The target was a Nas2 N-terminal domain-containing protein from Acariformes, possibly one domain of the full protein. The site was a helical surface where hydrophobic side chains lay among charged and polar ones.

Target sequence: MMSSDTANDRQQALRKELLDLNSQRSKLENDIKEWQSILASQSVGMNDSLVDNNGFPRNDIDIHQIRIARNKIICLNNDIKILMTQIEEKLFAFHDLAKSQDNTNDTNSHK

Starting nanobody (VHH): EVQLVESGGGLVQPGGSLRLSCAASGFTIDDYAVIGWVRRAPGKGEELVARLHVVVGLTSYADSVKGRFTISADISKNTAYLQMNSLRVEDTAVYYCAKSSNPSITRPNYFDYWGQGTLVTVSS

Modelled complex:
């Protein structure tokens, strides 16, 4: 059983870690927006065809730039998924700690 | 005991704005909650319009309201808010504040506590 001061210190440490992780997530989302704007500037999404109706490579777009942007967006989305899992694990720990402090403060030593 | 009390609903013209409030008691929103705003329009099911995990400030919005609605919280008042701008007739609904004790951000939340709802009517 942790003391109230030790649990409070741990809760504050978790809050700091969570805010840092969320800042990292926000940076990744901004990076995705920048790559998405490159696609938007050529009116091409993630799944639009890069060939014309006759099967030739489109000449109205920069295919190399589009392929780079699509790859960056995929990689950044995967990084965000991992980061969200890490944030979730720490959120569960943070809330479990808050529940433990409430029980400790609320009742005398009954399990 | 956990209670959520909504206020701020009313009649507004299309293009107008409203701010809904959700005053919480029986828990601390900073320590414990995913707060959501859910709306129920006549003849339609529930739609989660906005969600906030208060500790991290992580938000999400339904596509139908993205860019027009903003969820926020004032921890010192233990109150969550929904700022609704550029309102449309389609936004007419009873709006409920809801709380989940499950802090998941990667899965749908099951809201276990609900307010009484506040009516928003958007009409010319």
């Amino acid at each position: 059983m942790m003391s109230s001061d030790t649990a409070n210190d741990r809760q504050q440490a978790l809050r700091k870690e969570l805010l840092d992780l969320n800042s990292q997530r926000s940076k990744l989302e901004n990076d995705i927006k920048e790559w998405q704007s490159i696609l938007a500037s050529q009116s091409v999404g993630m799944n639009d065809s890069l060939v014309d109706n006759n099967g030739f490579p489109r000449n109205d777009i920069d295919i190399h730039q589009i392929r780079i942007a699509r790859n960056k967006i995929i990689c950044l989305n995967n990084d965000i998924k991992i980061l969200m899992t890490q944030i979730e694990e720490k959120l569960f720990a943070f809330h479990d700690l808050a529940k433990s402090q409430d029980n400790t403060n609320d009742t005398n030593s009954h399990k | 005991e956990v209670q959520l009390v909504e206020s701020g609903g009313g009649l507004v013209q299309p293009g107008g704005s409203l701010r809904l409030s959700c005053a919480a008691s029986g828990f601390t929103i900073d320590d414990y909650a995913v707060i959501g705003w859910v709306r129920r329009a006549p003849g339609k099911g529930e739609e989660l319009v906005a969600r906030l995990h208060v500790v991290v400030g992580l938000t999400s919005y339904a596509d139908s309201v993205k860019g027009r609605f903003t969820i926020s919280a004032d921890i010192s008042k233990n109150t969550a808010y929904l700022q609704m701008n550029s309102l449309r007739v389609e936004d007419t609904a009873v709006y409920y504040c809801a709380k989940s004790s499950n802090p998941s951000i990667t899965r749908p939340n099951y809201f276990d506590y609900w307010g009484q709802g506040t009516l928003v009517t958007v009409s010319s």

Both chains are numbered sequentially, without an antibody scheme. All complexes were modelled, and the outcomes were predictions drawn from them rather than measurements.

Initially, the binder's CDR1 reached target R15, H95 and K99, while CDR2 spanned L18, N22, R25, M84, L91, F94 and H95. CDR3 lay along the target helix from M84 to H95, hydrogen-bonding to E88. Each round mutated the best design so far, called the reference, and only an improvement replaced it.

## Round 1

Y32→T in CDR1, with V56→I and L58→W in CDR2, was predicted to improve binding. T32 gave up target K99 and only grazed H95. I56 kept its packing on target L18 and N22 and its backbone hydrogen bond to N22, while W58 still met R25 and M84. Fuller CDR2 packing may have outweighed the loss of binder D31's salt bridge to R15, though no mutation was isolated. All three were kept.

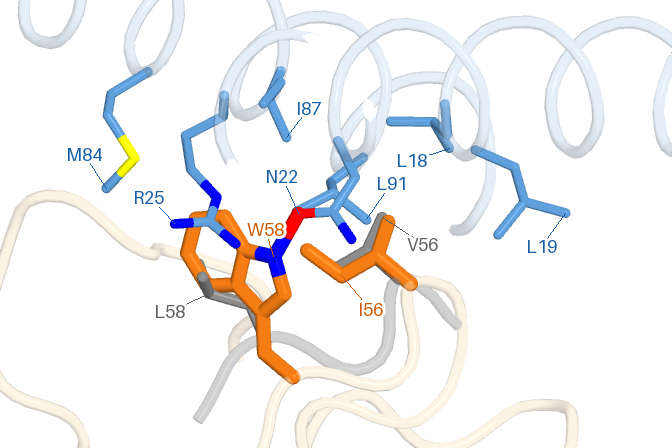
V56→I and L58→W near target L18, N22, R25 and M84, with old side chains gray, new ones orange and target residues blue. Each close-up shows one of several predicted models, with close polar atoms joined by dashes; the text follows the consensus of the predictions, so the two can differ.

## Round 2

D30→K in CDR1, with P103→M and I105→G in CDR3, was expected to reduce affinity sharply. No reliable pose emerged. P103 had packed against target L91, F92 and H95, and I105 against M84, I87, E88 and L91, so glycine plausibly removed central hydrophobic packing.

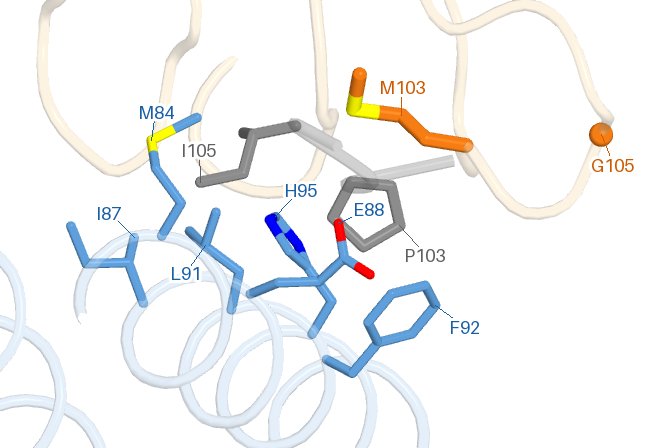
P103→M and I105→G overlaid on the reference pose, near target M84, L91 and F92.

## Round 3

With T32→H, W58→S and T106→L, the modelled interface deteriorated greatly, leaving the pose uncertain. Serine probably could not cover target R25 and M84 as tryptophan had, and leucine in CDR3 lacked the hydroxyl that had bonded to E88.

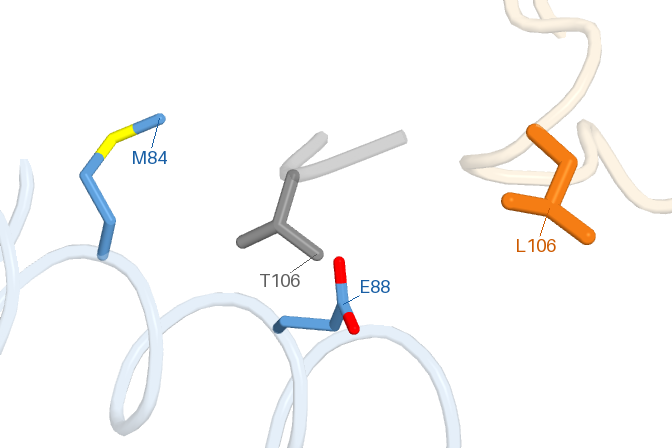
T106→L overlaid on the reference pose, beside target M84 and E88.

## Round 4

I105→Y alone was predicted to impair binding severely. The binder could not be placed reliably, suggesting that the space among target M84, I87, E88 and L91 suited isoleucine better than a bulky aromatic ring.

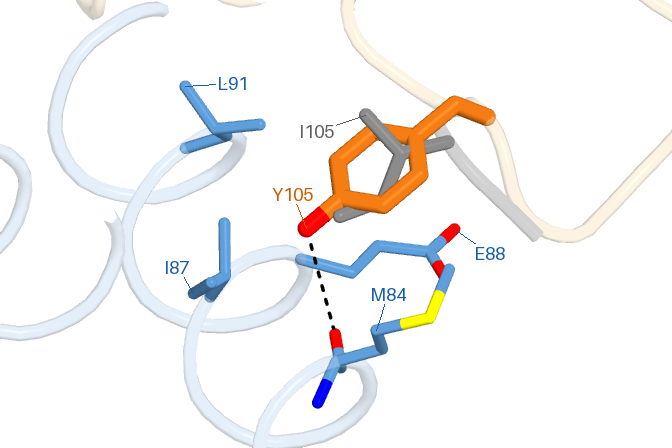
I105→Y among target M84, I87, E88 and L91.

## Round 5

V55→S, I105→L and T106→F were expected to reduce affinity greatly. With no dependable pose, the cause stayed open, although a polar serine in CDR2 may have forfeited valine's hydrophobic contact with target L91 and F94.

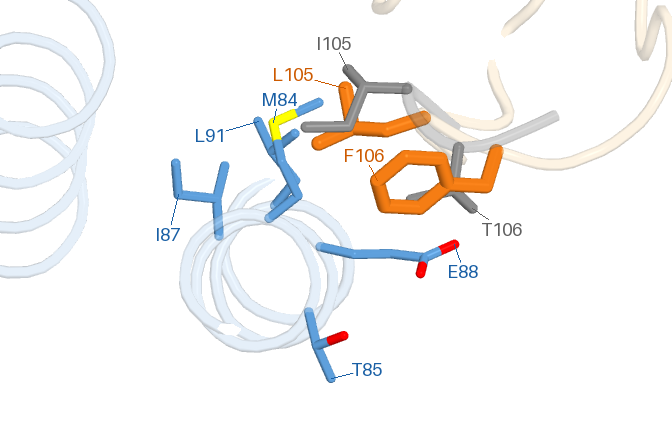
I105→L and T106→F near target M84, T85, E88 and L91.

## Round 6

The modelled interface deteriorated sharply after D31→N, V55→L and P103→Q, and no convincing pose remained. Binder D31 had made a backbone hydrogen bond to target H95. V55 and P103 had flanked target L91, a nonpolar setting that may have disfavored glutamine.

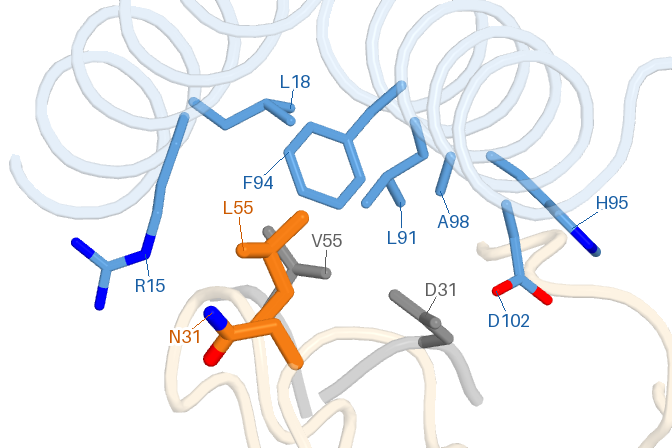
V55→L and D31→N near target R15, L91, F94 and H95.

## Round 7

I56→Q, S104→K and I105→L were predicted to impair binding heavily, and the pose was unresolved. S104 in CDR3 had hydrogen-bonded to target E88 beside F92. Lysine offered a complementary charge but may have been too long, while glutamine put a polar group near target L18.

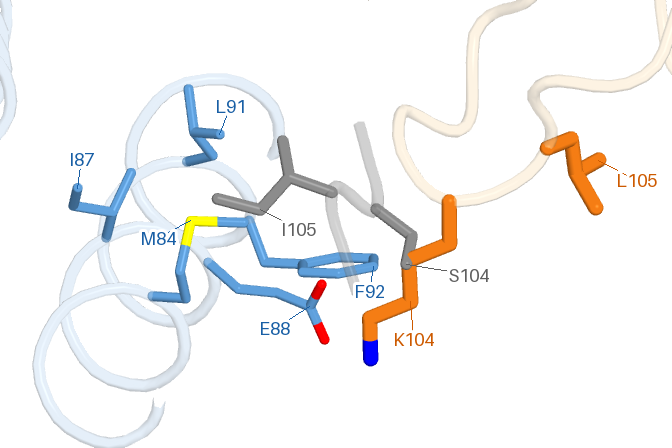
I105→L and S104→K overlaid on the reference pose, near target E88, L91 and F92.

## Round 8

H53→F in CDR2 was expected to enhance affinity and joined the reference. Histidine had no stable target contact by then, and phenylalanine only brushed L91. A nonpolar ring may have suited that neighborhood, but the contacts explained little: binder D31 also lost its bond to target H95, and binder V55 its packing on L91.

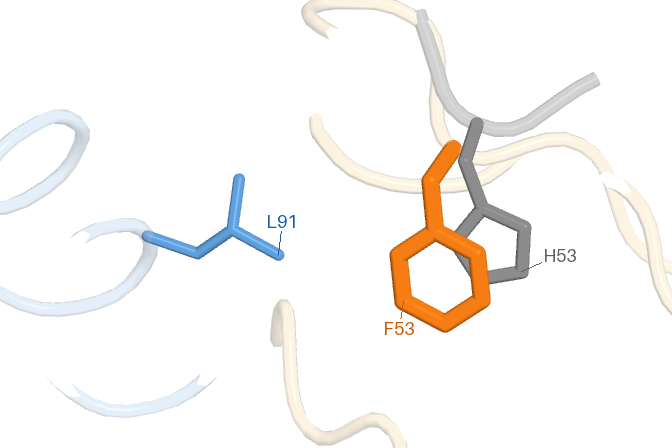
H53→F beside target L91.

## Round 9

D31→Y was predicted to impair binding. Unlike the now disengaged aspartate, tyrosine packed against target R15 and F94, and binder V55 gained a backbone bond to R15. However, binder I56 lost its backbone bond to N22, and A33 its contact with H95. Accommodating the ring may have shifted the binder unfavorably.

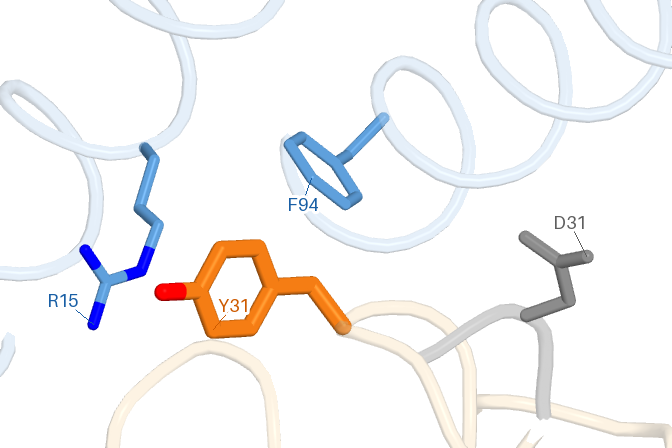
D31→Y near target R15 and F94, with the old binder overlaid on the new pose.

## Round 10

With N102→D in CDR3, the modelled interface deteriorated. Either residue merely grazed target F92. Binder D31 regained its salt bridge to R15, while binder A33 and S104 lost their packing on H95 and F92, respectively. These mixed changes offered no clear cause.

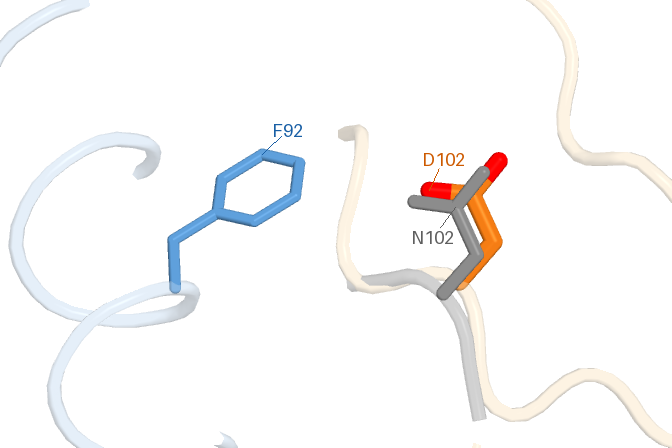
N102→D beside target F92.

## Round 11

I56→M, W58→V and S104→R were expected to reduce affinity steeply. No trustworthy pose resulted. Valine offered less surface to target R25 and M84, and arginine may have crowded serine's place beside E88 and F92.

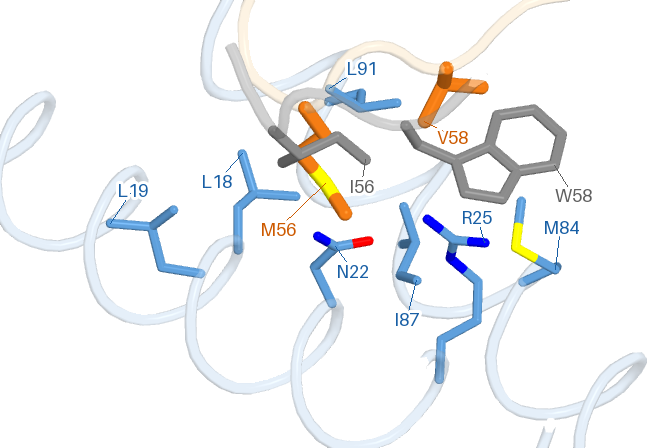
I56→M and W58→V near target L18, N22, R25 and M84.

## Round 12

T32→H, W58→L and T106→Y were predicted to impair binding. H32 gained a hydrogen bond to target Q11 and packing on F94 and A98. L58 kept target R25 but lost M84, while Y106 reached M84 and retained only the backbone bond to E88. Losing tryptophan's broad ring may have outweighed the gains.

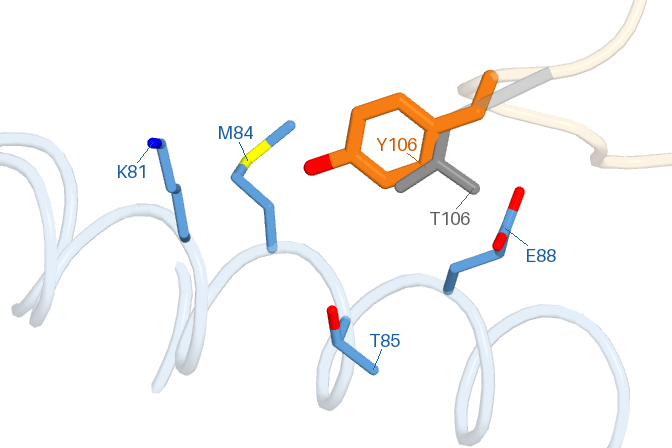
T106→Y near target K81, M84, T85 and E88.

## Round 13

P103→V, I105→L and T106→N made the modelled interface deteriorate greatly, leaving no credible pose. The original residues had followed the target helix from M84 to H95, and replacing them together may have disturbed CDR3's shape.

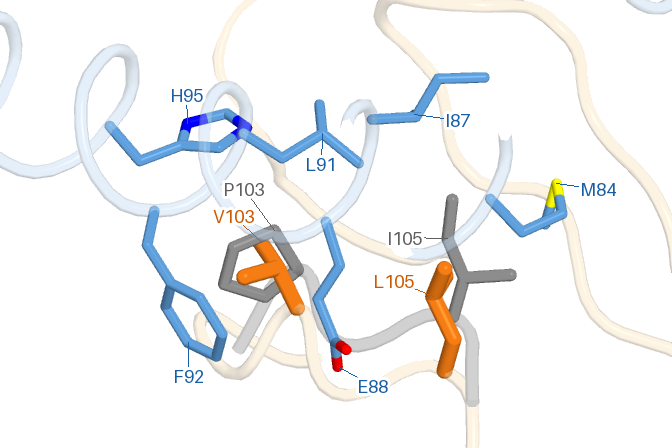
I105→L and P103→V near target M84, L91, F92 and H95.

## Round 14

T32→P, I105→E and R107→N were expected to reduce affinity drastically, and the binder's placement became uncertain. T32 and R107 had scarcely touched the target. Glutamate was the likelier problem, bringing a charge toward target I87 and L91, next to the like-charged E88.

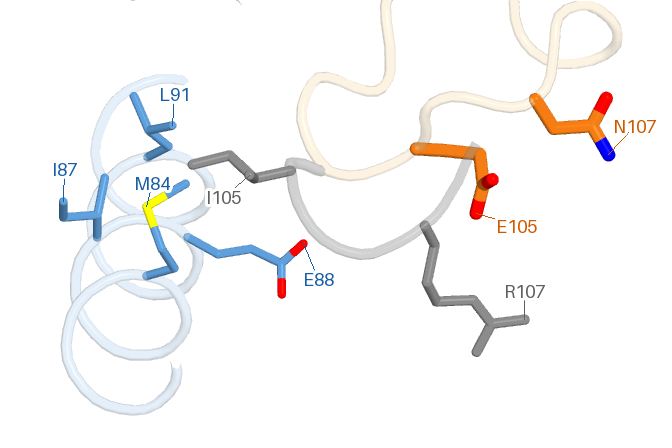
I105→E and R107→N overlaid on the reference pose, near target I87, E88 and L91.

## Round 15

P103→M alone was predicted to impair binding severely. Methionine still met target L91, F92 and H95, so its partners did not explain the drop. Proline restricts the backbone and may have held CDR3 in a favorable shape.

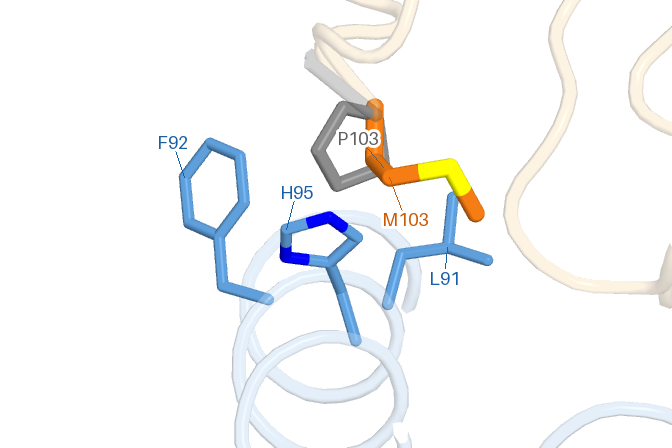
P103→M against target L91, F92 and H95.

## Round 16

I105→L was expected to reduce affinity. Leucine preserved packing on target M84, I87 and L91 and the backbone bond to E88, even adding E88 packing. As the residues are isomers, isoleucine's branching near the backbone probably fitted better.

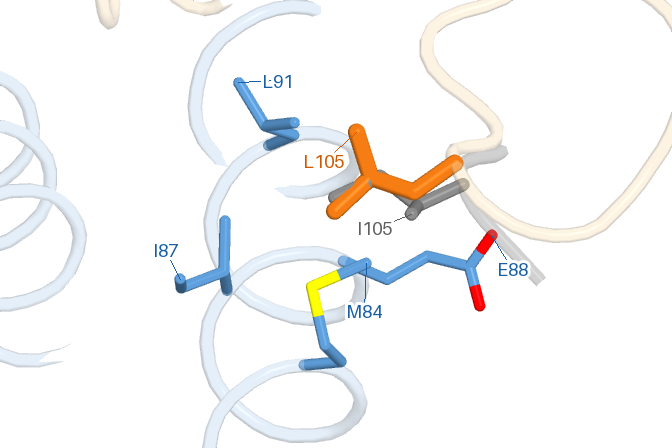
I105→L among target M84, I87, E88 and L91.

## Round 17

After T32→R, V55→I and R107→L, the modelled interface deteriorated sharply. R32 gained a salt bridge to target D102 and packing on H95 and A98. I55 stayed on target F94, and L107 grazed E88 as arginine had. Binder A33 lost H95, but the contacts hardly explained so large a decline.

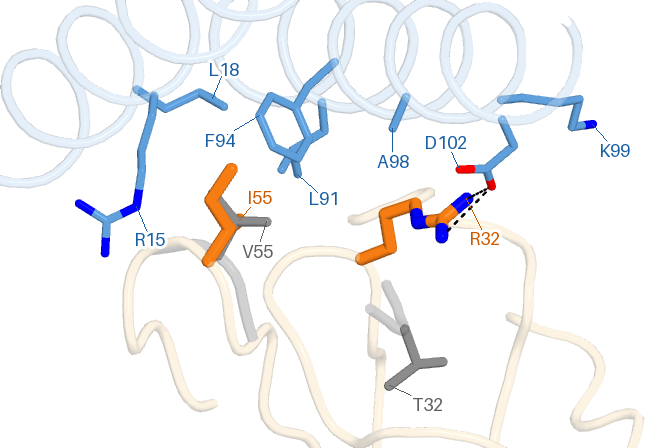
V55→I and T32→R near target F94, A98 and D102.

## Round 18

I56→H, S104→F and R107→H were predicted to impair binding greatly, with no reliable pose. Histidine may have matched target L18 poorly, and phenylalanine could not reproduce serine's hydrogen bond to E88.

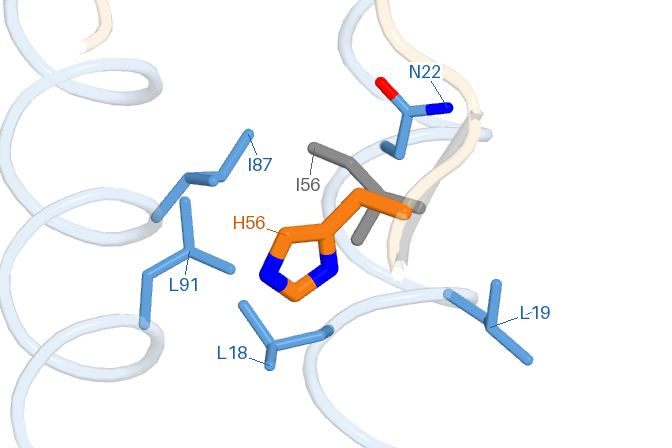
I56→H overlaid on the reference pose, near target L18, L19 and N22.

## Round 19

D30→E, N102→D and T106→F were expected to enhance affinity, and all were kept. Binder position 30 remained without stable contact, and position 102 still grazed target F92. F106 traded threonine's side-chain bond to target E88 for packing on M84 and T85, keeping its E88 packing and backbone bond. Binder F53 settled onto L91, while S104 released E88 and F92.

The added aromatic packing was a plausible cause, but context mattered: N102→D alone had been unfavorable, as had the round 5 combination containing T106→F.

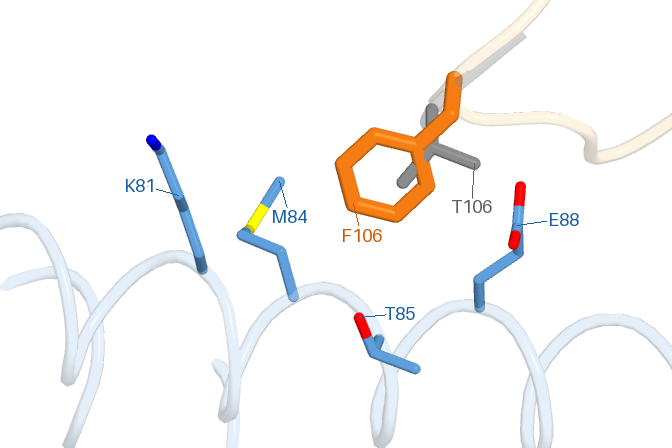
T106→F near target K81, M84, T85 and E88.

## The final design

Round 19 gave the best design, predicted to bind far better than the start. It carried D30→E, Y32→T, H53→F, V56→I, L58→W, N102→D and T106→F.

Final sequence: EVQLVESGGGLVQPGGSLRLSCAASGFTIEDTAVIGWVRRAPGKGEELVARLFVVIGWTSYADSVKGRFTISADISKNTAYLQMNSLRVEDTAVYYCAKSSDPSIFRPNYFDYWGQGTLVTVSS

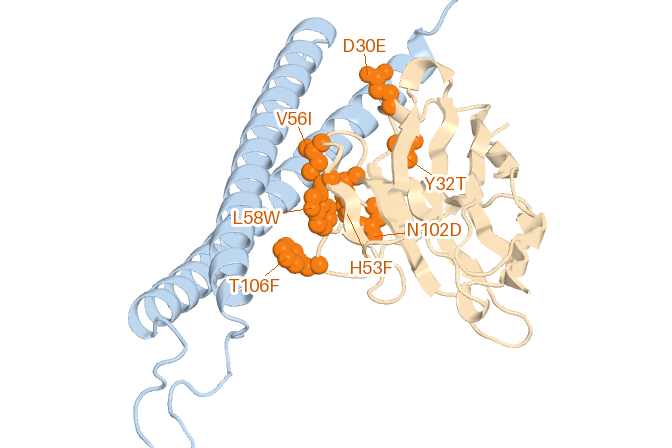
The final complex, with the target pale blue, the binder pale orange and side chains that differ from the start as orange spheres.

The predictions favored a largely hydrophobic interface, secured by backbone hydrogen bonds to target N22 and E88. In CDR3, they favored rigid P103 against target L91, F92 and H95, branched I105 against M84 and L91, and, in the final combination, aromatic F106 over M84 and T85. In CDR2, they favored nonpolar F53 at target L91, compact V55 at F94, aliphatic I56 at L18 and N22, and broad W58 across R25 and M84.

The clearest things to avoid were replacements of binder P103 or I105, even conservative leucine at 105. Large residues at 104 and smaller ones at 58 also fared poorly, though only tested in combinations. Extra CDR1 contacts did not ensure better predicted binding, which appeared to depend more on the close fit of CDR2 and CDR3.